# Shaping a nanobody against a helical patch of ClpS

A valine on one of the target's helices lies at the centre of this site, where residues from each CDR loop of the starting nanobody converge. The target is an adaptor protein ClpS core domain-containing protein from Planctomycetota, or possibly one domain of it. All structures and outcomes here are computed, with each modelled complex judged at its interface, and none is measured.

Target sequence: MSQTIELPTETPARPSQAMPQWAVRLHNDNKNDMVFVVTALVQLVRLPAKDATERTLEAHNHGSAIIFQTHREHAELIQDQLQSKGLSATIEKN

Starting nanobody: QVQLQESGGGLVQPGGSLRLSCAASGTSSSFGLSGWYRQAPGKERELVASILPNDIKIYAESVEGRFTISRDNVKNTLYLQMNSLKPEDTAMYYCRDFISNSWGQGTQVTVSS

Predicted structure:
Amino acid sequence: MSQTIELPTETPARPSQAMPQWAVRLHNDNKNDMVFVVTALVQLVRLPAKDATERTLEAHNHGSAIIFQTHREHAELIQDQLQSKGLSATIEKN
Amino acid sequence: QVQLQESGGGLVQPGGSLRLSCAASGTSSSFGLSGWYRQAPGKERELVASILPNDIKIYAESVEGRFTISRDNVKNTLYLQMNSLKPEDTAMYYCRDFISNSWGQGTQVTVSS
């Protein structure tokens, strides 16, 4: 009894371009001072203070901003933490 | 730990000016995310001015055009220049560092005719 070893086929298909699958979106609101929002992004999301400021200004000027991208479970945690501080945050699949 | 001390308050006539200072000491502090609050007797403490890392300055509507927040990172000091003062600006004024959540003890500003 013999075994046949099949040679690999030629060039494999290109790998899919996987990106972080989920984004956390911060929405502008009229309840919170901008400095409070920036502080929350620094402390909860660990953004550098300048990045947190830019994302907060984007949300203020354009209605919302993507502040972080990650896997689903982590995005859900960040959303929950921001919401617990009274901020308006959603997650969305890229 | 950051320790904050305000100074520069006092009694002033309406239309006058005062400059408040807030000196920071302790572990490193830069006032990168900071502001000034005030509290009049019987009222809630309110944010009147804040300064963000990109030198973005934000003012309460009641003080816009009259107050100017600034910082000197070399001296590690936050300032509030208050011009065209009104009796309703009478309050205890506090500086705050938002990251460390540190507050000063306050400095009294009294605007009286």

Numbering runs sequentially along each chain, without an antibody scheme. The central valine is target V35, flanked by a largely nonpolar stretch from M34 to V42, with a more polar surface from A49 to L57 alongside. Every substitution is in the binder, and each candidate is built from and compared with the template, the best design so far.

## 1. S50Q

Binder S50, in CDR2, rests against target V35. With glutamine here, predicted binding is much weaker, and the model cannot place the nanobody reliably. A long polar side chain probably has too little room beside the valine.

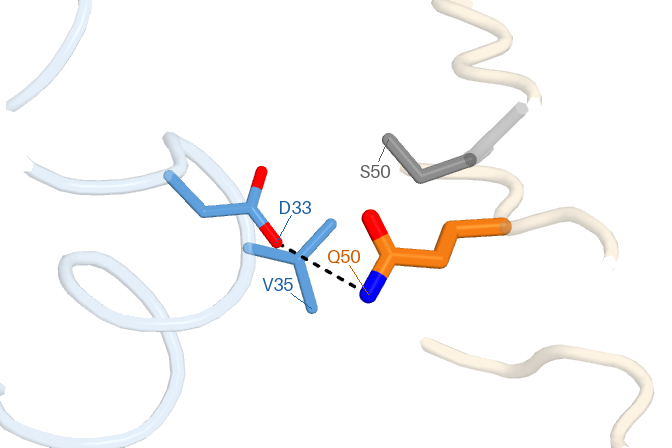
S50Q near target D33 and V35, with the old side chain in gray, the new one in orange and the target's residues in blue. Each close-up shows one of several predicted models, with close polar atoms joined by dashes; the text follows the consensus of the predictions, so the two can differ.

## 2. L33M/L52I/I58V

In CDR1, L33 meets target V35, V38 and T39. In CDR2, L52 meets target M34, V35 and T53, and I58 meets M34. Together the substitutions weaken predicted binding sharply, leaving no trustworthy pose. All conserve hydrophobicity, so shape may matter, although their effects cannot be separated.

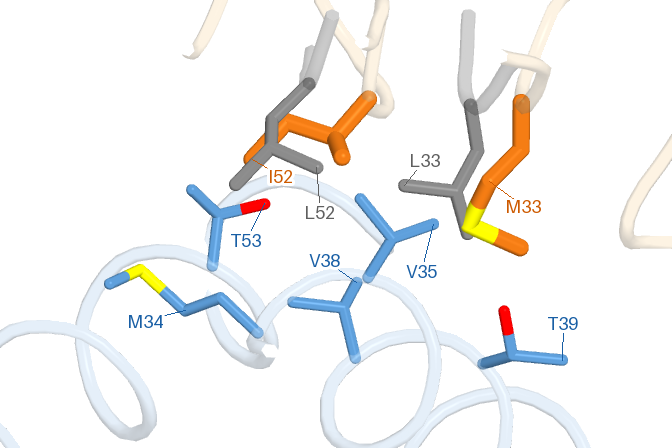
L52I and L33M with target M34, V35, V38, T39 and T53.

## 3. F98L

The ring of F98, in CDR3, covers target V35 and T39. Predicted binding is weaker with leucine. It keeps T39 and forms a backbone hydrogen bond to target Q43, but leaves V35, as do binder L33 and L52. Binder L47 and I58 reach V35 instead, suggesting that the smaller side chain lets the interface slip.

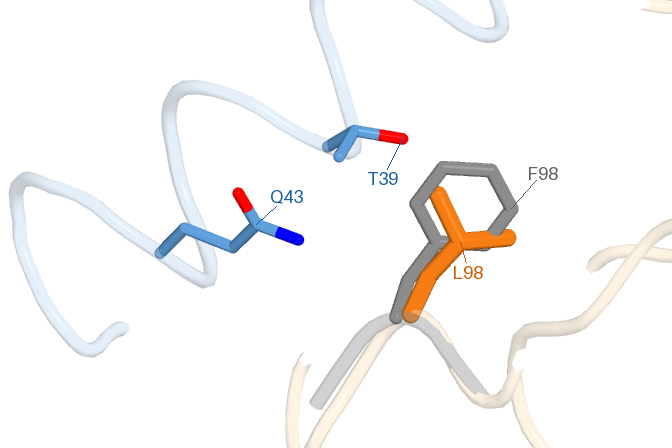
F98L with target T39 and Q43, the old binder laid onto the new pose.

## 4. N54L

N54, in CDR2, only grazes target K50, T53 and E54. Leucine makes predicted binding much stronger, and this candidate becomes the template. The new side chain lies against target K50. Lysine carries its charge at the end of a hydrocarbon chain, which likely offers leucine a surface that asparagine uses poorly.

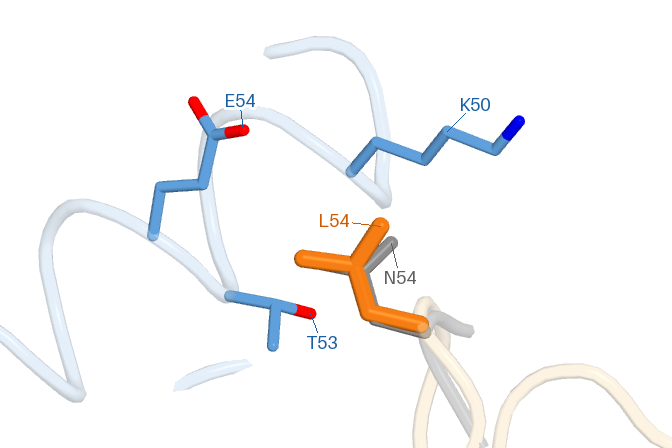
N54L with target K50, T53 and E54.

## 5. S50N/L52T/I56F

Along CDR2, S50 touches target V35, L52 touches M34, V35 and T53, and I56 touches L57. This combination gives far weaker predicted binding and an uncertain placement. Added polarity over the nonpolar patch could be responsible, as could the bulk of phenylalanine.

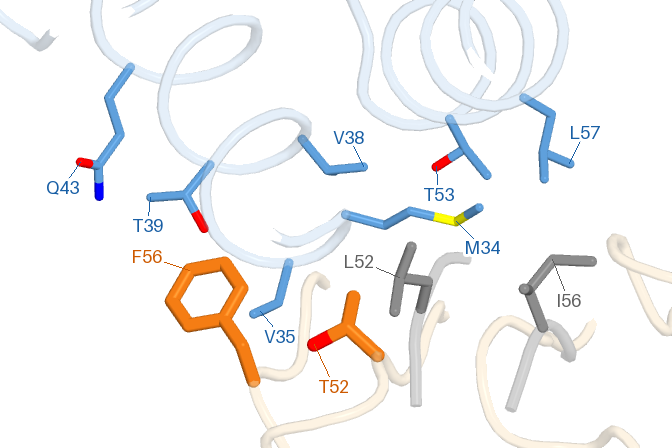
L52T and I56F with target residues including M34, V35, T53 and L57.

## 6. L33S

In the current template, L33 sits against target V35 and V38. Predicted binding falls steeply with serine. The hydroxyl offers a polar partner, and S33 does hydrogen-bond to target T39, but contacts shift elsewhere and those with target M34, V42 and L57 are partly or wholly lost. The bond apparently cannot repay the missing hydrophobic bulk.

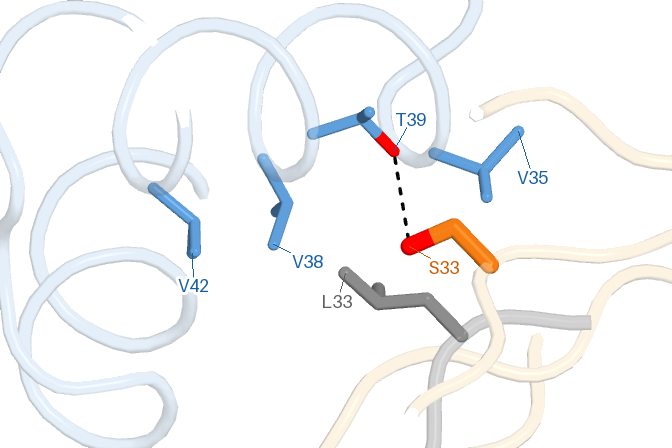
L33S with target V35, V38, T39 and V42.

## 7. S50N/L52I/P53V

Binder S50 and L52 both adjoin target V35, with L52 also reaching M34 and T53, while P53 lies against target A49 and K50. The candidate is predicted to bind much more weakly and has no dependable pose. Losing proline may loosen CDR2, but either of the other substitutions could also disturb the fit.

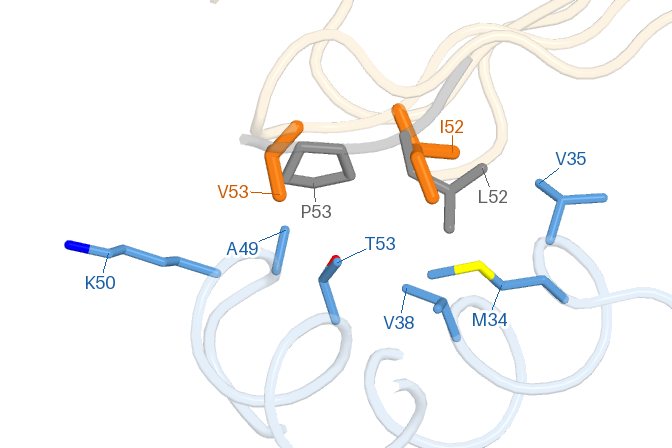
L52I and P53V with target residues including M34, V35, A49 and K50.

## 8. G32I/L33I/I56V

G32, in CDR1, has no lasting contact with the target, whereas L33 meets target V35 and V38, and I56 meets target L57. Predicted binding is stronger, so all three substitutions enter the template. I32 brushes target A49, I33 keeps V38, V56 lightly touches T53 and L57, and binder L52 gains V38. These modest changes do not clearly explain the improvement or identify its source.

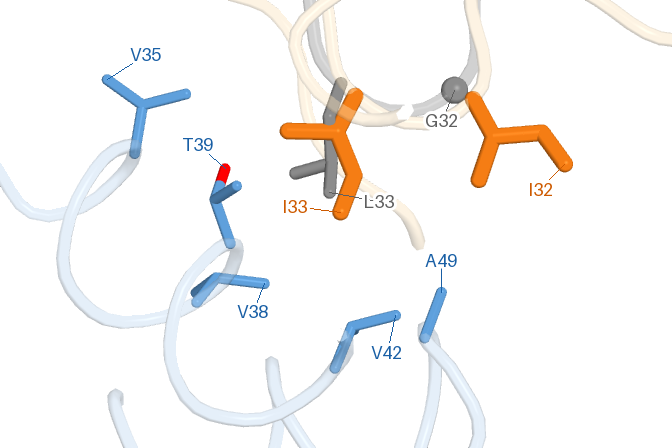
L33I and G32I with target V35, V38, T39, V42 and A49.

## 9. I33N/P53Q/R96L

I33 contacts target V38, P53 contacts target A49, K50 and T53, and R96 in CDR3 just reaches target F36. Much weaker predicted binding follows, with the nanobody's position left in doubt. Two nonpolar contact residues become amides, a plausible cost, though removing the arginine may contribute.

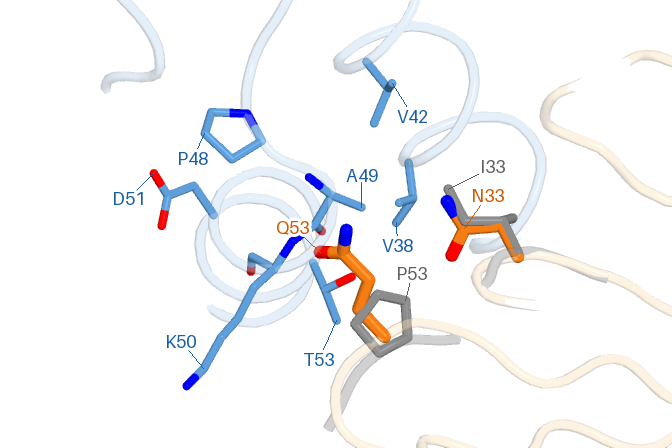
I33N and P53Q with target residues including V38, A49, K50 and T53, the variant laid onto the earlier design's pose.

## 10. S30P

S30, in CDR1, makes no consistent contact with the target. Proline leaves predicted binding essentially unchanged, and the template is retained. P30 also stays clear of the target, so any stiffening of the loop seems to matter little here.

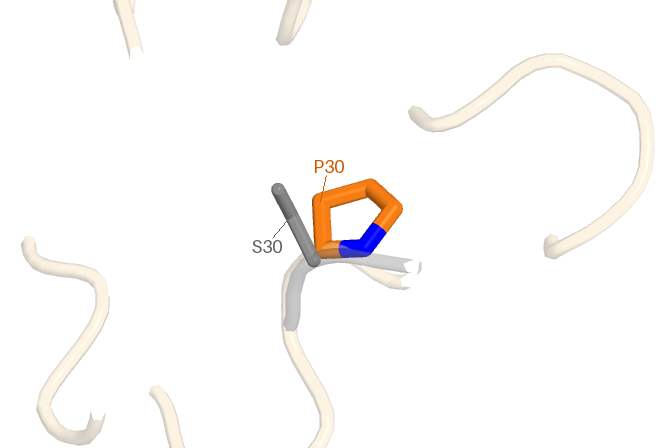
S30P, with no target residue near enough to be drawn.

## 11. I33R/L52T/V56L

I33 and L52 share target V38, L52 also covers M34 and V35, and V56 skims target T53 and L57. Predicted binding is far weaker. The nanobody adopts a different pose, with R33 against target H74 and L77, T52 grazing L77 and Q81, and L56 against R46. Charge and polarity probably make the original patch a poor match, so these contacts reflect relocation.

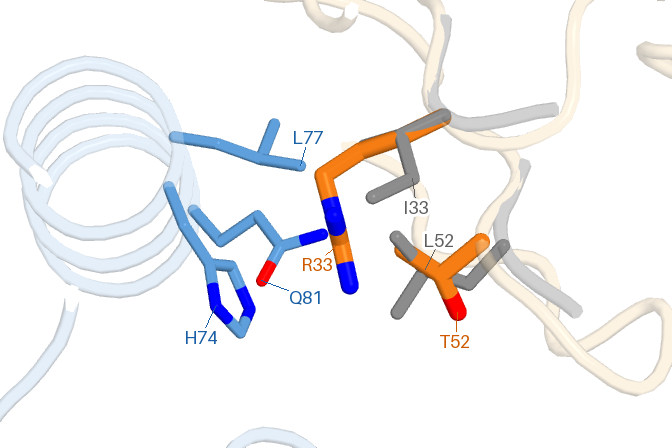
I33R and L52T with target H74, L77 and Q81, the old binder laid onto the new pose.

## 12. F98I

F98 now spans target V35, F36 and T39. Isoleucine in its place greatly weakens predicted binding. It makes only glancing contact with V35 and T39, while binder I33, L47 and S50 lose target V38, D33 and V35, respectively. As with leucine, hydrophobicity alone seems no replacement for the broad, flat ring.

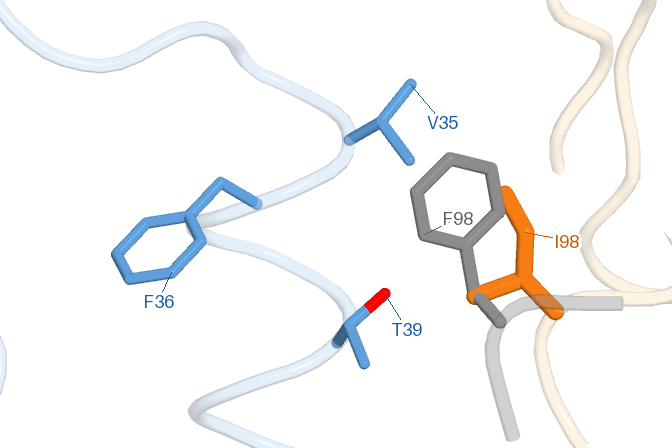
F98I with target V35, F36 and T39.

## 13. S100T

S100, in CDR3, has no regular partner on the target. Predicted binding is about the same with threonine, which is not carried forward. T100 likewise makes no persistent contact, so its extra methyl group presumably has nothing to engage.

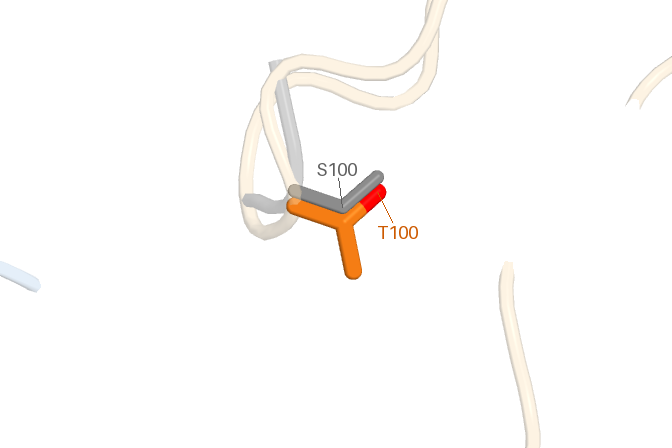
S100T, with no target residue within drawing range.

## 14. I33L

This substitution restores the original leucine where I33 touches target V38. There is no appreciable change in predicted binding, and the template keeps isoleucine. L33 meets target V38 and T39, and binder L52 regains T53. Either isomer appears to fit, suggesting that the gain in candidate 8 owes more to G32I, I56V or both.

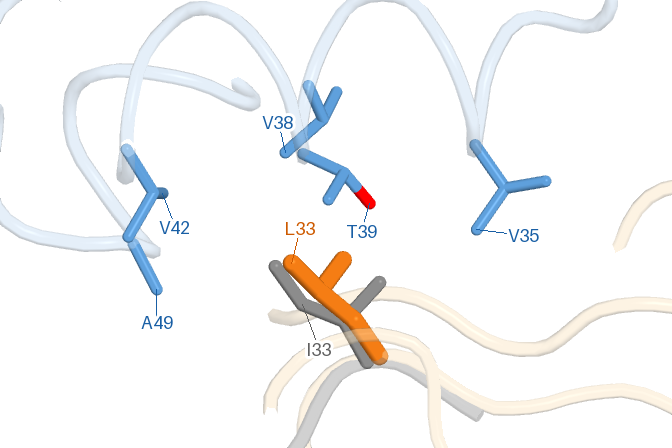
I33L with target V35, V38, T39, V42 and A49.

## 15. I33V/I58N/F98G

I33 borders target V38, I58 borders M34, and F98 covers V35, F36 and T39. Here predicted binding is much weaker. V33 reaches target V35 and V38, and N58 keeps M34, but G98 scarcely meets the surface. Binder S50 and L52 lose V35, although binder Y37 gains a hydrogen bond to target D33. The missing ring is a likely contributor, given the single substitutions at 98.

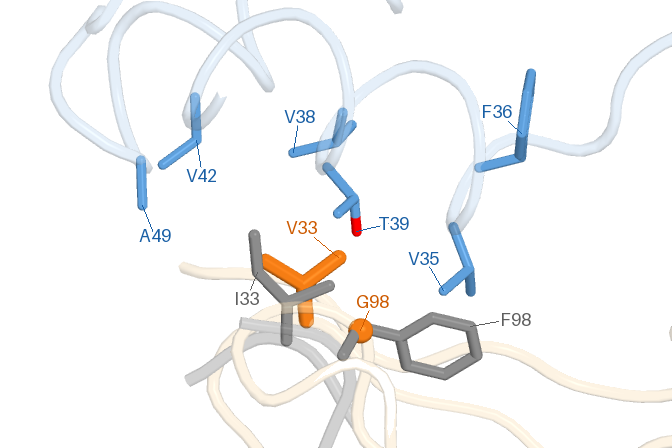
I33V and F98G with target residues including V35, F36, V38 and T39.

## 16. I58L

Binder I58 leans on target M34. Leucine yields comparable predicted binding, so the template stands. L58 preserves the contact, perhaps because flexible methionine accommodates either branching pattern.

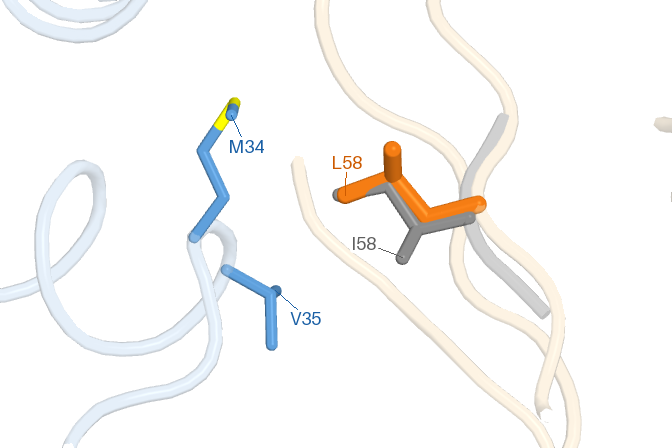
I58L with target M34 and V35.

## 17. I33W

I33 lies against target V38. With tryptophan, the nanobody is predicted to bind far more weakly. W33 spreads across target V38, T39, V42 and A49, yet binder L47, S50 and L54 lose target D33, V35 and K50, respectively. The large ring seems to enlarge its own footprint by displacing its neighbours from theirs.

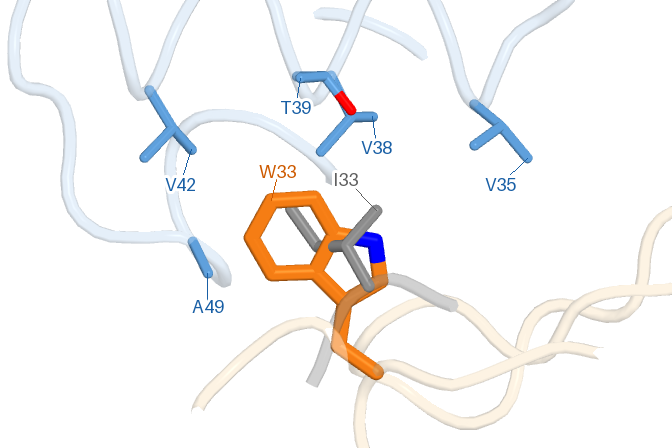
I33W with target V35, V38, T39, V42 and A49.

## 18. P53L/R96W/F98L

P53 meets target A49, K50 and T53, R96 brushes target F36, and F98 covers V35, F36 and T39. Predicted binding drops markedly, and no reliable pose emerges. F98L is already unfavorable alone in the starting design, but the shares of P53L and R96W are unknown.

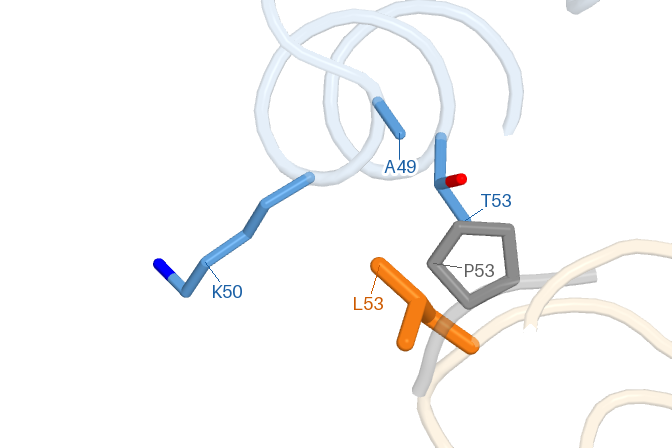
P53L with target A49, K50 and T53.

## What the target asks of a binder

The best design is candidate 8, carrying G32I/L33I/N54L/I56V. Its predicted binding is much stronger than that of the starting nanobody, and its interface is modelled with confidence.

Final sequence: QVQLQESGGGLVQPGGSLRLSCAASGTSSSFIISGWYRQAPGKERELVASILPLDVKIYAESVEGRFTISRDNVKNTLYLQMNSLKPEDTAMYYCRDFISNSWGQGTQVTVSS

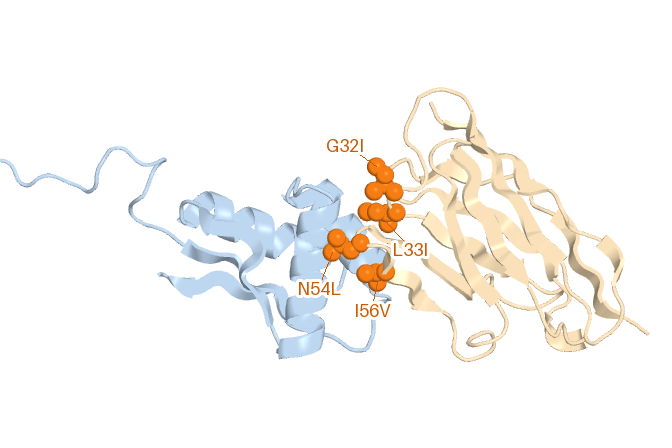
The whole final complex, with the target in pale blue, the binder in pale orange and the side chains that differ from the start as orange spheres.

The predictions favor a closely fitted, nonpolar cover for target M34, V35, F36, V38 and T39. Binder position 98 does best with phenylalanine, and position 33 with leucine or isoleucine. Position 50 favors the small serine beside target V35, while position 58 accepts isoleucine or leucine against M34. At the edge, leucine at binder position 54 provides the clearest single gain, lying against target K50 and E54.

Binder L52 bridges target M34, V35 and V38, and P53 faces A49, K50 and T53. Both are reasonable to keep, as are I32 and V56, though none is tested alone. Binder L47, against target D33, and I99, against V42 with a backbone hydrogen bond to Q43, complete the interface but are never varied. The substitutions tried at binder positions 30 and 100 make little difference.

The predictions argue against glutamine at binder position 50, serine or tryptophan at 33, and aliphatic replacements at 98. An added hydrogen bond or a wider local contact is not favored when it disturbs the surrounding fit.